The target is the RNA polymerase sigma-E factor from Nocardiaceae: MATEHQTATHSSASPALTESRRVAAEVEQLIGPAAAGDQRAVSDILRAVHPLVRRYCGARLGNTAHLQVTADDVVQEVLLATVKAIPRYRDQGKSFLAFVYGIAANKVADAFRRSQVHPAYPMAEVPDAASPEAGPEEWALALERRAATRELMKVLAPAHREVLVMRIVLGWSAAQTAEAIGTSPGVVRVMQHRALNKLRAQLELAA

The starting design is a 79-residue minibinder: MKTLDEKIREYLEEIEELIERKFGKSKNSAIAFILIKSYFIDRIEDEEELERKYRQIMEMLKKAKSPKEFYRLLKKIIF

Predicted structure:
């Protein structure tokens, strides 16, 4: 049994935050067996992460009528890549759930690229992903595409960038973020504080 | 009756829209919003503080004539 924690008490946190914490805990117990080849553990991991991957991809892709691929297609690509990655995960130094979200982000970006560069499928109704009213996920993607964003990412450690995505884009609590990356809420808060300080320094250069 | 978290989300959506509408999509607009959102998520503990900070941000946004001026004013209230 893990140590008692405020997130383990009867918090009134949103149902989505509670679900993510539960999935992270379940997956953590299954990673070892799955990496050793236990196919039931692999299946249980996929069942556990599927709703989260589907929610993420749906939020990022929105209505797929204007894309060449459906959100369900992207979800399947993410799950397949996740299965292939399980044997090598524990050598990568970040939580499995954070790793899965990294795969999902890449597959979503690929889906947007395919829609933009396909000449036989005119984009008569361009997705609102580039619009000012785009959601936090599209905004985070826009940051990654710009050269200025690439420079900004150079000042942040990869783990700090991941924490900001989970905290800011996904709206996860410090406790849930800590569970996803295998650390404590205190460490997450320190990482977030350091990342924000570096962003403040970039903003002051514009003054 | 809306929860504090629901109100925070609603205010953040409005703030993001207004920043981008006034100053466009830029690195500085994106960074300013990240800083505001992180402050709201981490530091706002009740509705009185939420309303006060929201009003402060809206006043700074209204006063600012450029993205640089907005970002300098923002430093005074959330940094």
């Amino acid at each position: 049994m893990a140590t008692e924690h405020q997130t383990a008490t009867h918090s009134s946190a949103s149902p989505a935050l509670t679900e993510s914490r539960r999935v992270a805990a379940e997956v953590e117990q299954l990673i070892g067996p799955a990496a050793a080849g236990d196919q039931r553990a692999v299946s249980d991991i996929l069942r556990a992460v599927h709703p989260l991957v589907r929610r993420y991809c749906g939020a990022r892709l929105g209505n797929t009528a204007h894309l060449q691929v459906t959100a369900d297609d992207v979800v399947q690509e993410v799950l397949l890549a996740t299965v292939k990655a399980i044997p090598r995960y524990r050598d990568q130094g970040k939580s499995f759930l954070a790793f899965v979200y990294g795969i999902a982000a890449n597959k979503v970006a690929d889906a947007f690229r395919r829609s933009q560069v396909h000449p036989a499928y005119p984009m008569a109704e361009v997705p609102d992903a580039a619009s000012p009213e785009a959601g936090p996920e599209e905004w985070a993607l826009a940051l990654e595409r710009r050269a200025a964003t690439r420079e900004l990412m150079k000042v942040l450690a990869p783990a700090h960038r991941e924490v900001l995505v989970m905290r800011i884009v996904l709206g996860w609590s410090a406790a849930q973020t800590a569970e996803a990356i295998g650390t404590s809420p205190g460490v997450v808060r320190v990482m977030q504080h350091r990342a924000l300080n570096k962003l403040r320094a970039q903003l002051e250069l514009a003054a | 009756m809306k929860t504090l978290d629901e109100k925070i989300r609603e205010y953040l959506e409005e703030i993001e829209e207004l920043i981008e509408r006034k100053f466009g999509k830029s690195k500085n607009s994106a960074i300013a919003f990240i800083l505001i959102k992180s402050y709201f998520i981490d530091r706002i503990e009740d509705e009185e503080e939420l309303e006060r900070k929201y009003r402060q941000i809206m006043e700074m946004l209204k006063k600012a004539k450029s993205p640089k001026e907005f970002y300098r004013l923002l430093k005074k209230i959330i940094f």

The starting site lies on the target's C-terminal helices. Binder helix 2 sets Ile31, Ile34 and Leu35 against a hydrophobic patch formed by target Leu152, Leu196, Leu199 and Leu203, while its Asp42 makes a salt bridge with target Arg167. Binder helix 4 meets target Arg200, Leu203 and Glu204. None of these binders has been made or tested; all structures and binding outcomes are computed.

Q: What is the predicted effect on binding of changing binder Ala30 to Val, Ile34 to Phe and Lys75 to His together?

A: Neutral. In the starting design, Ala30 has no stable partner, Ile34 rests on target Leu199, and Lys75 pairs with target Glu204. The variant cannot be placed reliably, so it is unclear whether the changes are each harmless or offset one another. None is kept.

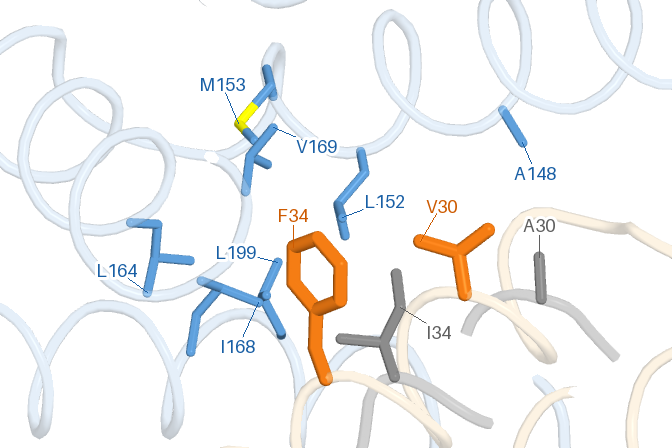
Ile34 to Phe and Ala30 to Val, with old side chains gray, new ones orange, and target residues including Leu152, Ile168 and Leu199 blue. Here and below, any dashes link polar atoms that lie close in one sampled model; the text goes by what most predictions agree on, which may be fewer bonds.

Q: Relative to the starting design, is the Ile34 to Lys variant predicted to be a tighter or a looser binder?

A: Looser. Its position on the target is uncertain, but replacing the helix 2 side chain that covers target Leu199 with a charged one plausibly spoils a hydrophobic contact. Ile34 stays.

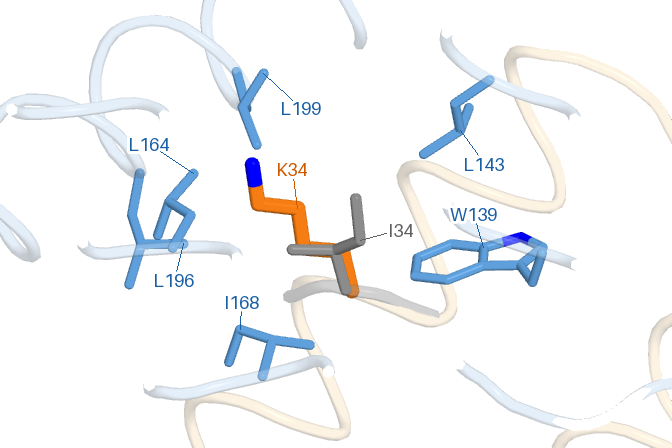
Ile34 to Lys, overlaid on the earlier design's pose, near target Ile168, Leu196 and Leu199.

Q: Going by predicted binding, would I regret ordering Tyr71 to Asn?

A: Probably; modelled binding gets worse. Tyr71, on binder helix 4, lies against target Leu203. The small, polar asparagine would likely cover that leucine less well, though there is no dependable pose to confirm it. Tyr71 stays.

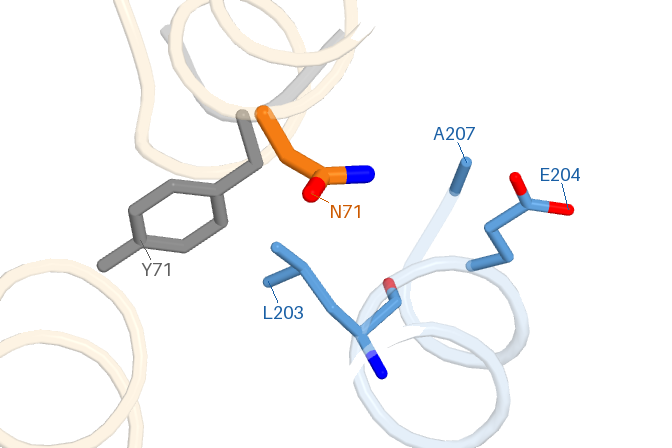
Tyr71 to Asn, overlaid on the earlier design's pose, beside target Leu203, Glu204 and Ala207.

Q: What does Lys27 to Leu do to predicted binding?

A: Very little. Lys27, on binder helix 2, leans on target Ala148. Leucine might stand in for the hydrocarbon part of lysine, but the variant's contacts are unresolved. The change is dropped.

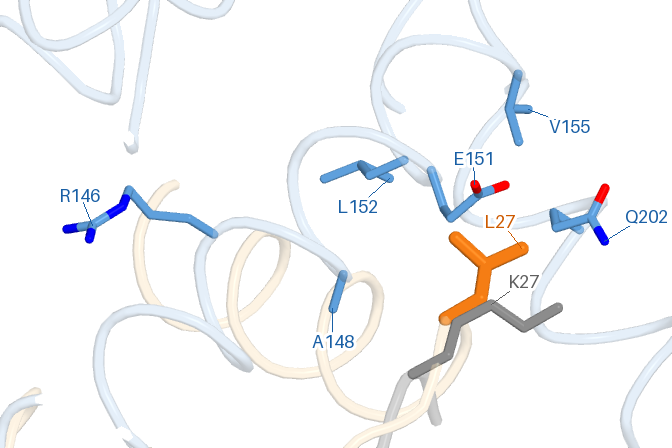
Lys27 to Leu, with target Ala148, Glu151, Leu152 and Gln202.

Q: With Ala30 to Leu, Ser38 to Glu and Arg72 to Glu, is binding expected to be tighter or looser than at the start?

A: Looser. Of the three original residues, only Ser38 consistently touches the target, hydrogen-bonding to its Gln192 and sitting against its Leu196. A charged glutamate may fit poorly beside that leucine, but with three changes and no trustworthy pose, none can be singled out. The starting design stands.

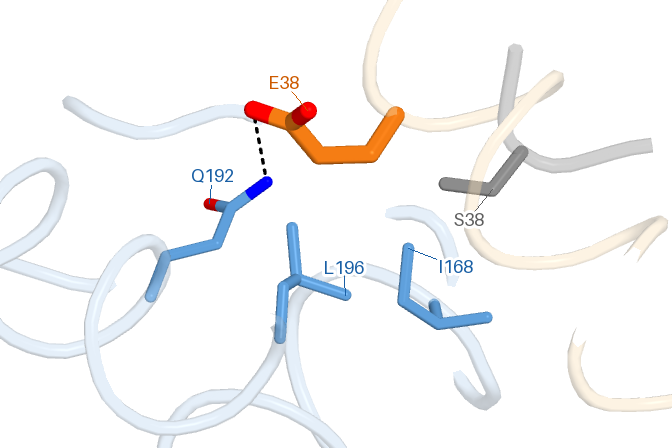
Ser38 to Glu, with target Ile168, Gln192 and Leu196.

Q: Is Lys25 to Ala something I'd regret ordering?

A: No, it is predicted to improve binding. Lys25, in a binder loop, has no lasting contact, whereas alanine tucks against target Glu144. The binder shifts, and its Glu16 gains a salt bridge with target Arg145. Removing a long, positive side chain near that arginine may let the loop approach more closely. This becomes the best design so far.

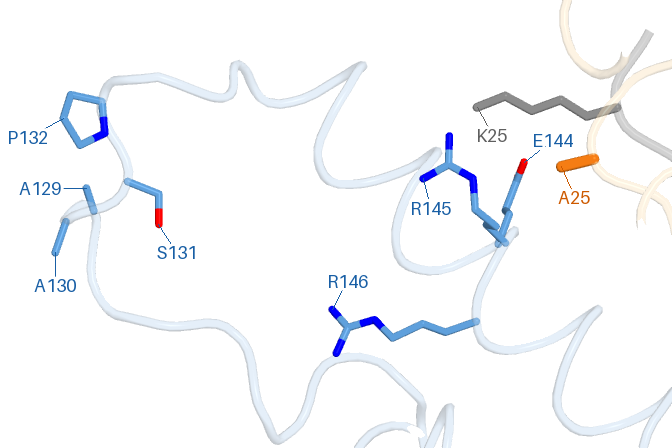
Lys25 to Ala, with target Glu144, Arg145 and Arg146.

Q: How does Lys37 to Arg affect computed binding?

A: Negatively. Either residue at this helix 2 position rests on target Ile168 and hydrogen-bonds to its backbone. With arginine, however, the binder moves and its Lys68 loses a hydrogen bond to the backbone of target Glu204. Accommodating the broader guanidinium group may carry a cost elsewhere. Lys37 stays.

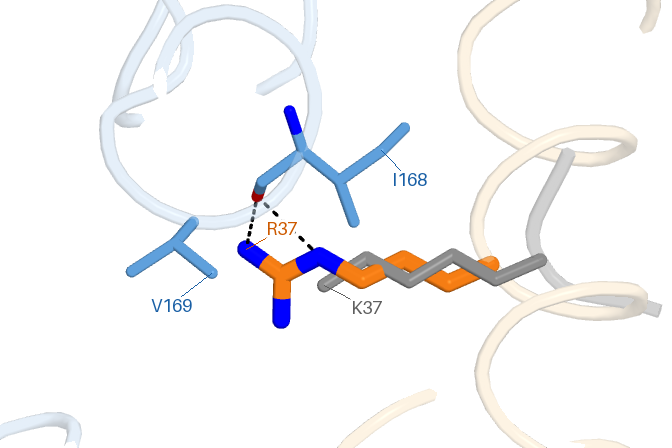
Lys37 to Arg, with target Ile168 and Val169.

Q: Against the best design so far, is the Arg9 to Asp variant predicted to bind more tightly or more loosely?

A: Far more tightly. Arg9, on binder helix 1, contacts only target Pro15. Aspartate keeps that contact, adds one with target Leu17, and hydrogen-bonds to the backbone of target Leu17 and Thr18 and to the Thr18 side chain. These residues lie near the start of a helical stretch, where free backbone NH groups would suit a short carboxylate much better than an arginine.

As the binder resettles, its Asp5 pairs with target Arg21, its Ile8 meets target Leu17, and its Ile34 reaches target Ile168. Binder Lys68 loses its bond to the target Glu204 backbone here too, so that loss can evidently be outweighed. Asp9 is carried forward with Ala25.

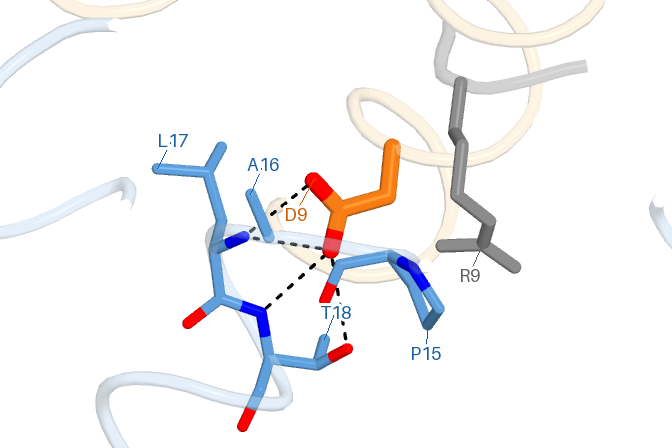
Arg9 to Asp, with target Pro15, Ala16, Leu17 and Thr18.

Q: As far as binding goes, would I be sorry to have ordered Ile41 to Lys?

A: Probably; predicted binding is far worse. Ile41, on binder helix 2, presses against target Leu17, while lysine only grazes target Ser14 and Ile168. The pose changes, separating binder Asp5, Ile8 and Asp9 from target Arg21, Leu17 and Pro15, respectively. This suggests that a hydrophobic residue here helps hold the target's N-terminal segment against helix 1. Ile41 stays.

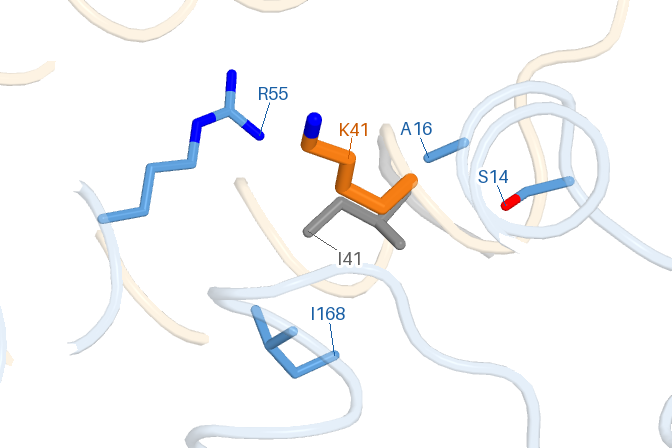
Ile41 to Lys, with the old binder overlaid on the new pose, near target Ser14, Ala16 and Ile168.

Q: What is the modelled effect of Ser26 to Thr on binding?

A: Neutral. Both side chains merely brush target Ala148 from a binder loop, so the extra methyl group seems to have little to do. Ser26 stays.

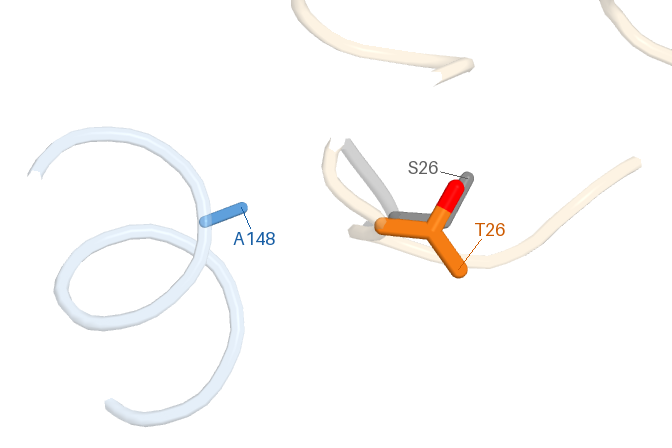
Ser26 to Thr, beside target Ala148.

Q: Now that the binder carries Asp9, does Lys37 to Arg make predicted binding tighter or looser?

A: Looser again. Arginine reproduces lysine's packing and backbone hydrogen bond at target Ile168, and the binder again shifts. The contacts do not explain the loss, but the preference for lysine holds in both backgrounds, and it is retained.

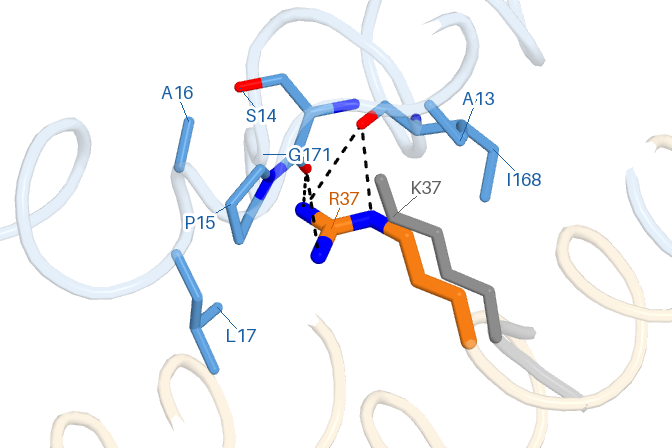
Lys37 to Arg, with target Pro15, Leu17, Ile168 and Gly171.

Q: Would I regret ordering the Glu16 to Met variant?

A: Probably; computed binding falls sharply. In the best design so far, Glu16 on helix 1 no longer has a steady partner, and methionine only skims target Arg145. Yet the binder moves. Its Ala30, Ile31 and Lys75 gain contacts with target Ala148, Gln202 and Leu203, respectively, but its Ile8 leaves target Leu17, and its Asp9 loses target Pro15 and the hydrogen bond to the Leu17 backbone. Glutamate's charge may help orient helix 1 from a distance, although its own contacts cannot establish that. Glu16 stays.

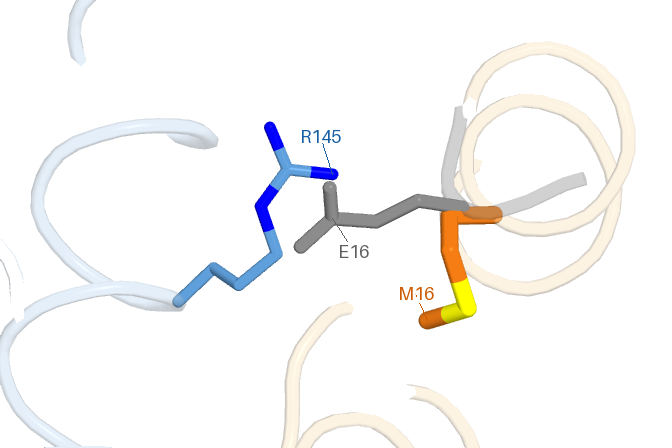
Glu16 to Met, with the old binder overlaid on the new pose, beside target Arg145.

Q: What is the joint effect of Asp5 to Ile, Ala30 to Leu and Phe79 to Tyr on predicted binding?

A: Positive. On binder helix 1, Ile5 gives up the salt bridge to target Arg21 but lies against both that residue and target Leu17. On helix 2, Ala30 hardly reaches target Leu152, whereas Leu30 fits against target Ala148, Thr149 and Leu152. At the binder's end, Tyr79 makes less contact with target Arg200 than Phe79 does. Binder Lys68 also regains its bond to the target Glu204 backbone.

Added hydrophobic packing is a plausible cause, but no variant isolates any of these changes, and Leu30 also appears in the earlier combination with Glu38 and Glu72 that fares worse. All three changes are carried forward.

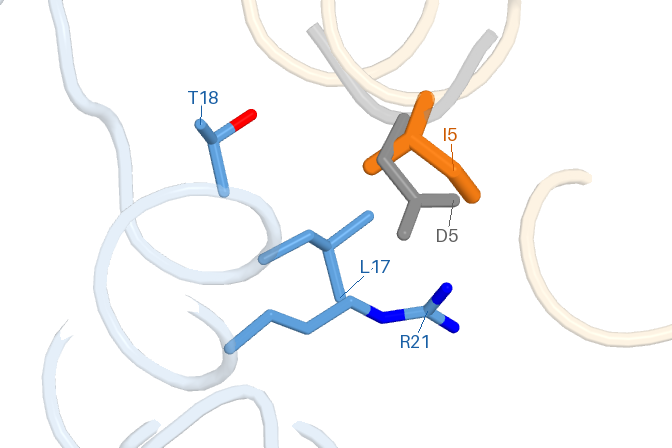
Asp5 to Ile, with target Leu17, Thr18 and Arg21.

Q: Compared with the best design so far, is the Asn28 to Phe variant a tighter or a looser binder?

A: Neither; predicted affinity is about the same. Both residues contact target Leu203 from helix 2. The ring might suit that leucine, but binder Lys68 loses its hydrogen bonds to the backbone of target Glu204 and Ala206, possibly cancelling any benefit. Asn28 stays.

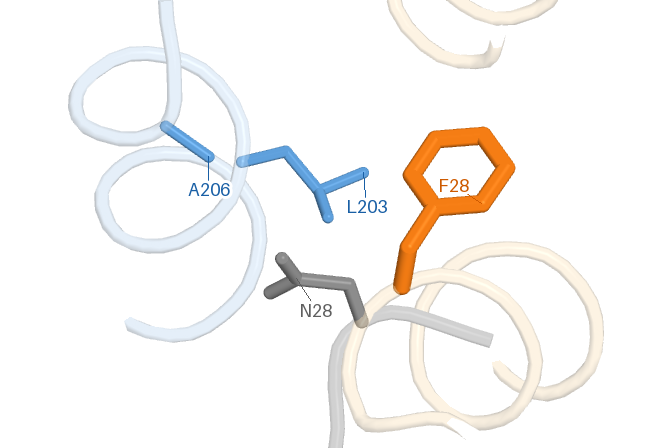
Asn28 to Phe, with target Leu203 and Ala206.

Q: Is a variant combining Leu30 to Ile, Ser38 to Arg and Ile41 to Arg one I'd regret ordering?

A: Probably; binding is expected to be much worse. All three original residues pack against the target from helix 2: position 30 against its Ala148, Thr149 and Leu152, position 38 against its Leu196, and position 41 against its Leu17. Bulky, charged arginines likely suit those leucines poorly, echoing Ile41 to Lys. No reliable pose emerges, however, and the blame cannot be divided. None is kept.

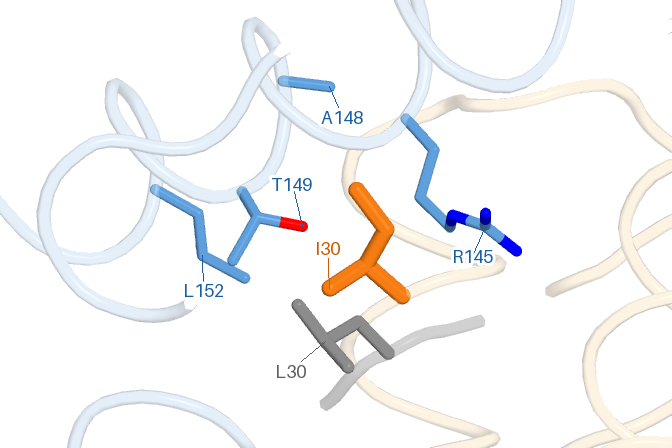
Leu30 to Ile, with target Arg145, Ala148, Thr149 and Leu152.

Q: What effect is Ser38 to Ala predicted to have on binding?

A: Neutral. By this stage binder Ser38 no longer hydrogen-bonds to target Gln192 and simply rests on target Leu196, as alanine also does, so the hydroxyl appears dispensable. Binder Lys68 loses its bond to the target Ala206 backbone without evident cost. Ser38 stays.

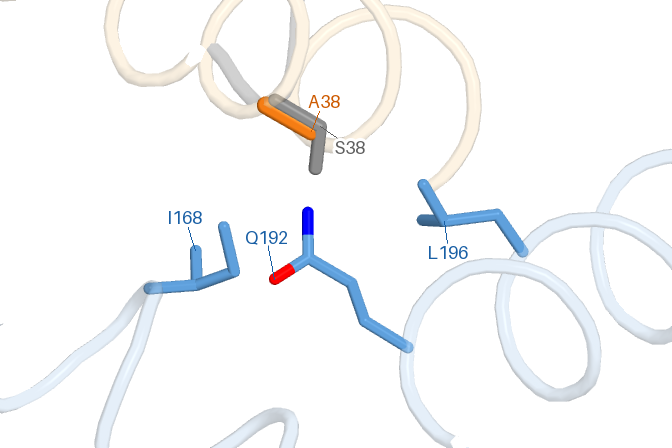
Ser38 to Ala, with target Ile168, Gln192 and Leu196.

The best design overall carries Asp5 to Ile, Arg9 to Asp, Lys25 to Ala, Ala30 to Leu and Phe79 to Tyr. It is predicted to bind far better than the start, with a confidently modelled interface.

Its sequence is: MKTLIEKIDEYLEEIEELIERKFGASKNSLIAFILIKSYFIDRIEDEEELERKYRQIMEMLKKAKSPKEFYRLLKKIIY

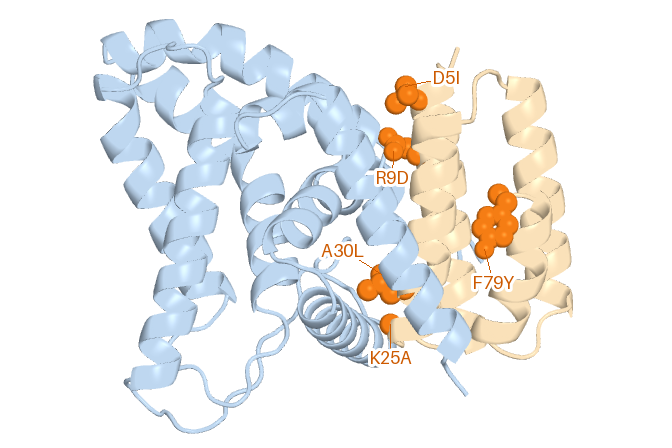
The whole final complex, with the target pale blue, the binder pale orange, and side chains that differ from the start as orange spheres.

The predictions favor a binder that covers the target's C-terminal leucine patch while also holding its N-terminal segment. For the patch, they favor hydrophobic side chains at binder positions 30, 31, 34 and 35, supported by Tyr71, with a small serine or alanine at 38. For the segment, they favor Asp9 to hydrogen-bond with target Leu17 and Thr18, and isoleucines at binder positions 5, 8 and 41 around that leucine.

At the edges, the favored design has a small Ala25 against target Glu144, Lys37 at the backbone of target Ile168, and Lys68 at the backbone of target Glu204 and Ala206. Its acidic Glu20 pairs with target Arg145, and its Asp42 with target Arg167 and Arg189, though neither acid is varied here.

The predictions argue against lysine at hydrophobic binder positions 34 and 41, asparagine at 71, arginine at 37 and methionine at 16. The last two suggest that even a conservative swap, or one at a residue with no steady contact, can move the whole binder and weaken its predicted binding.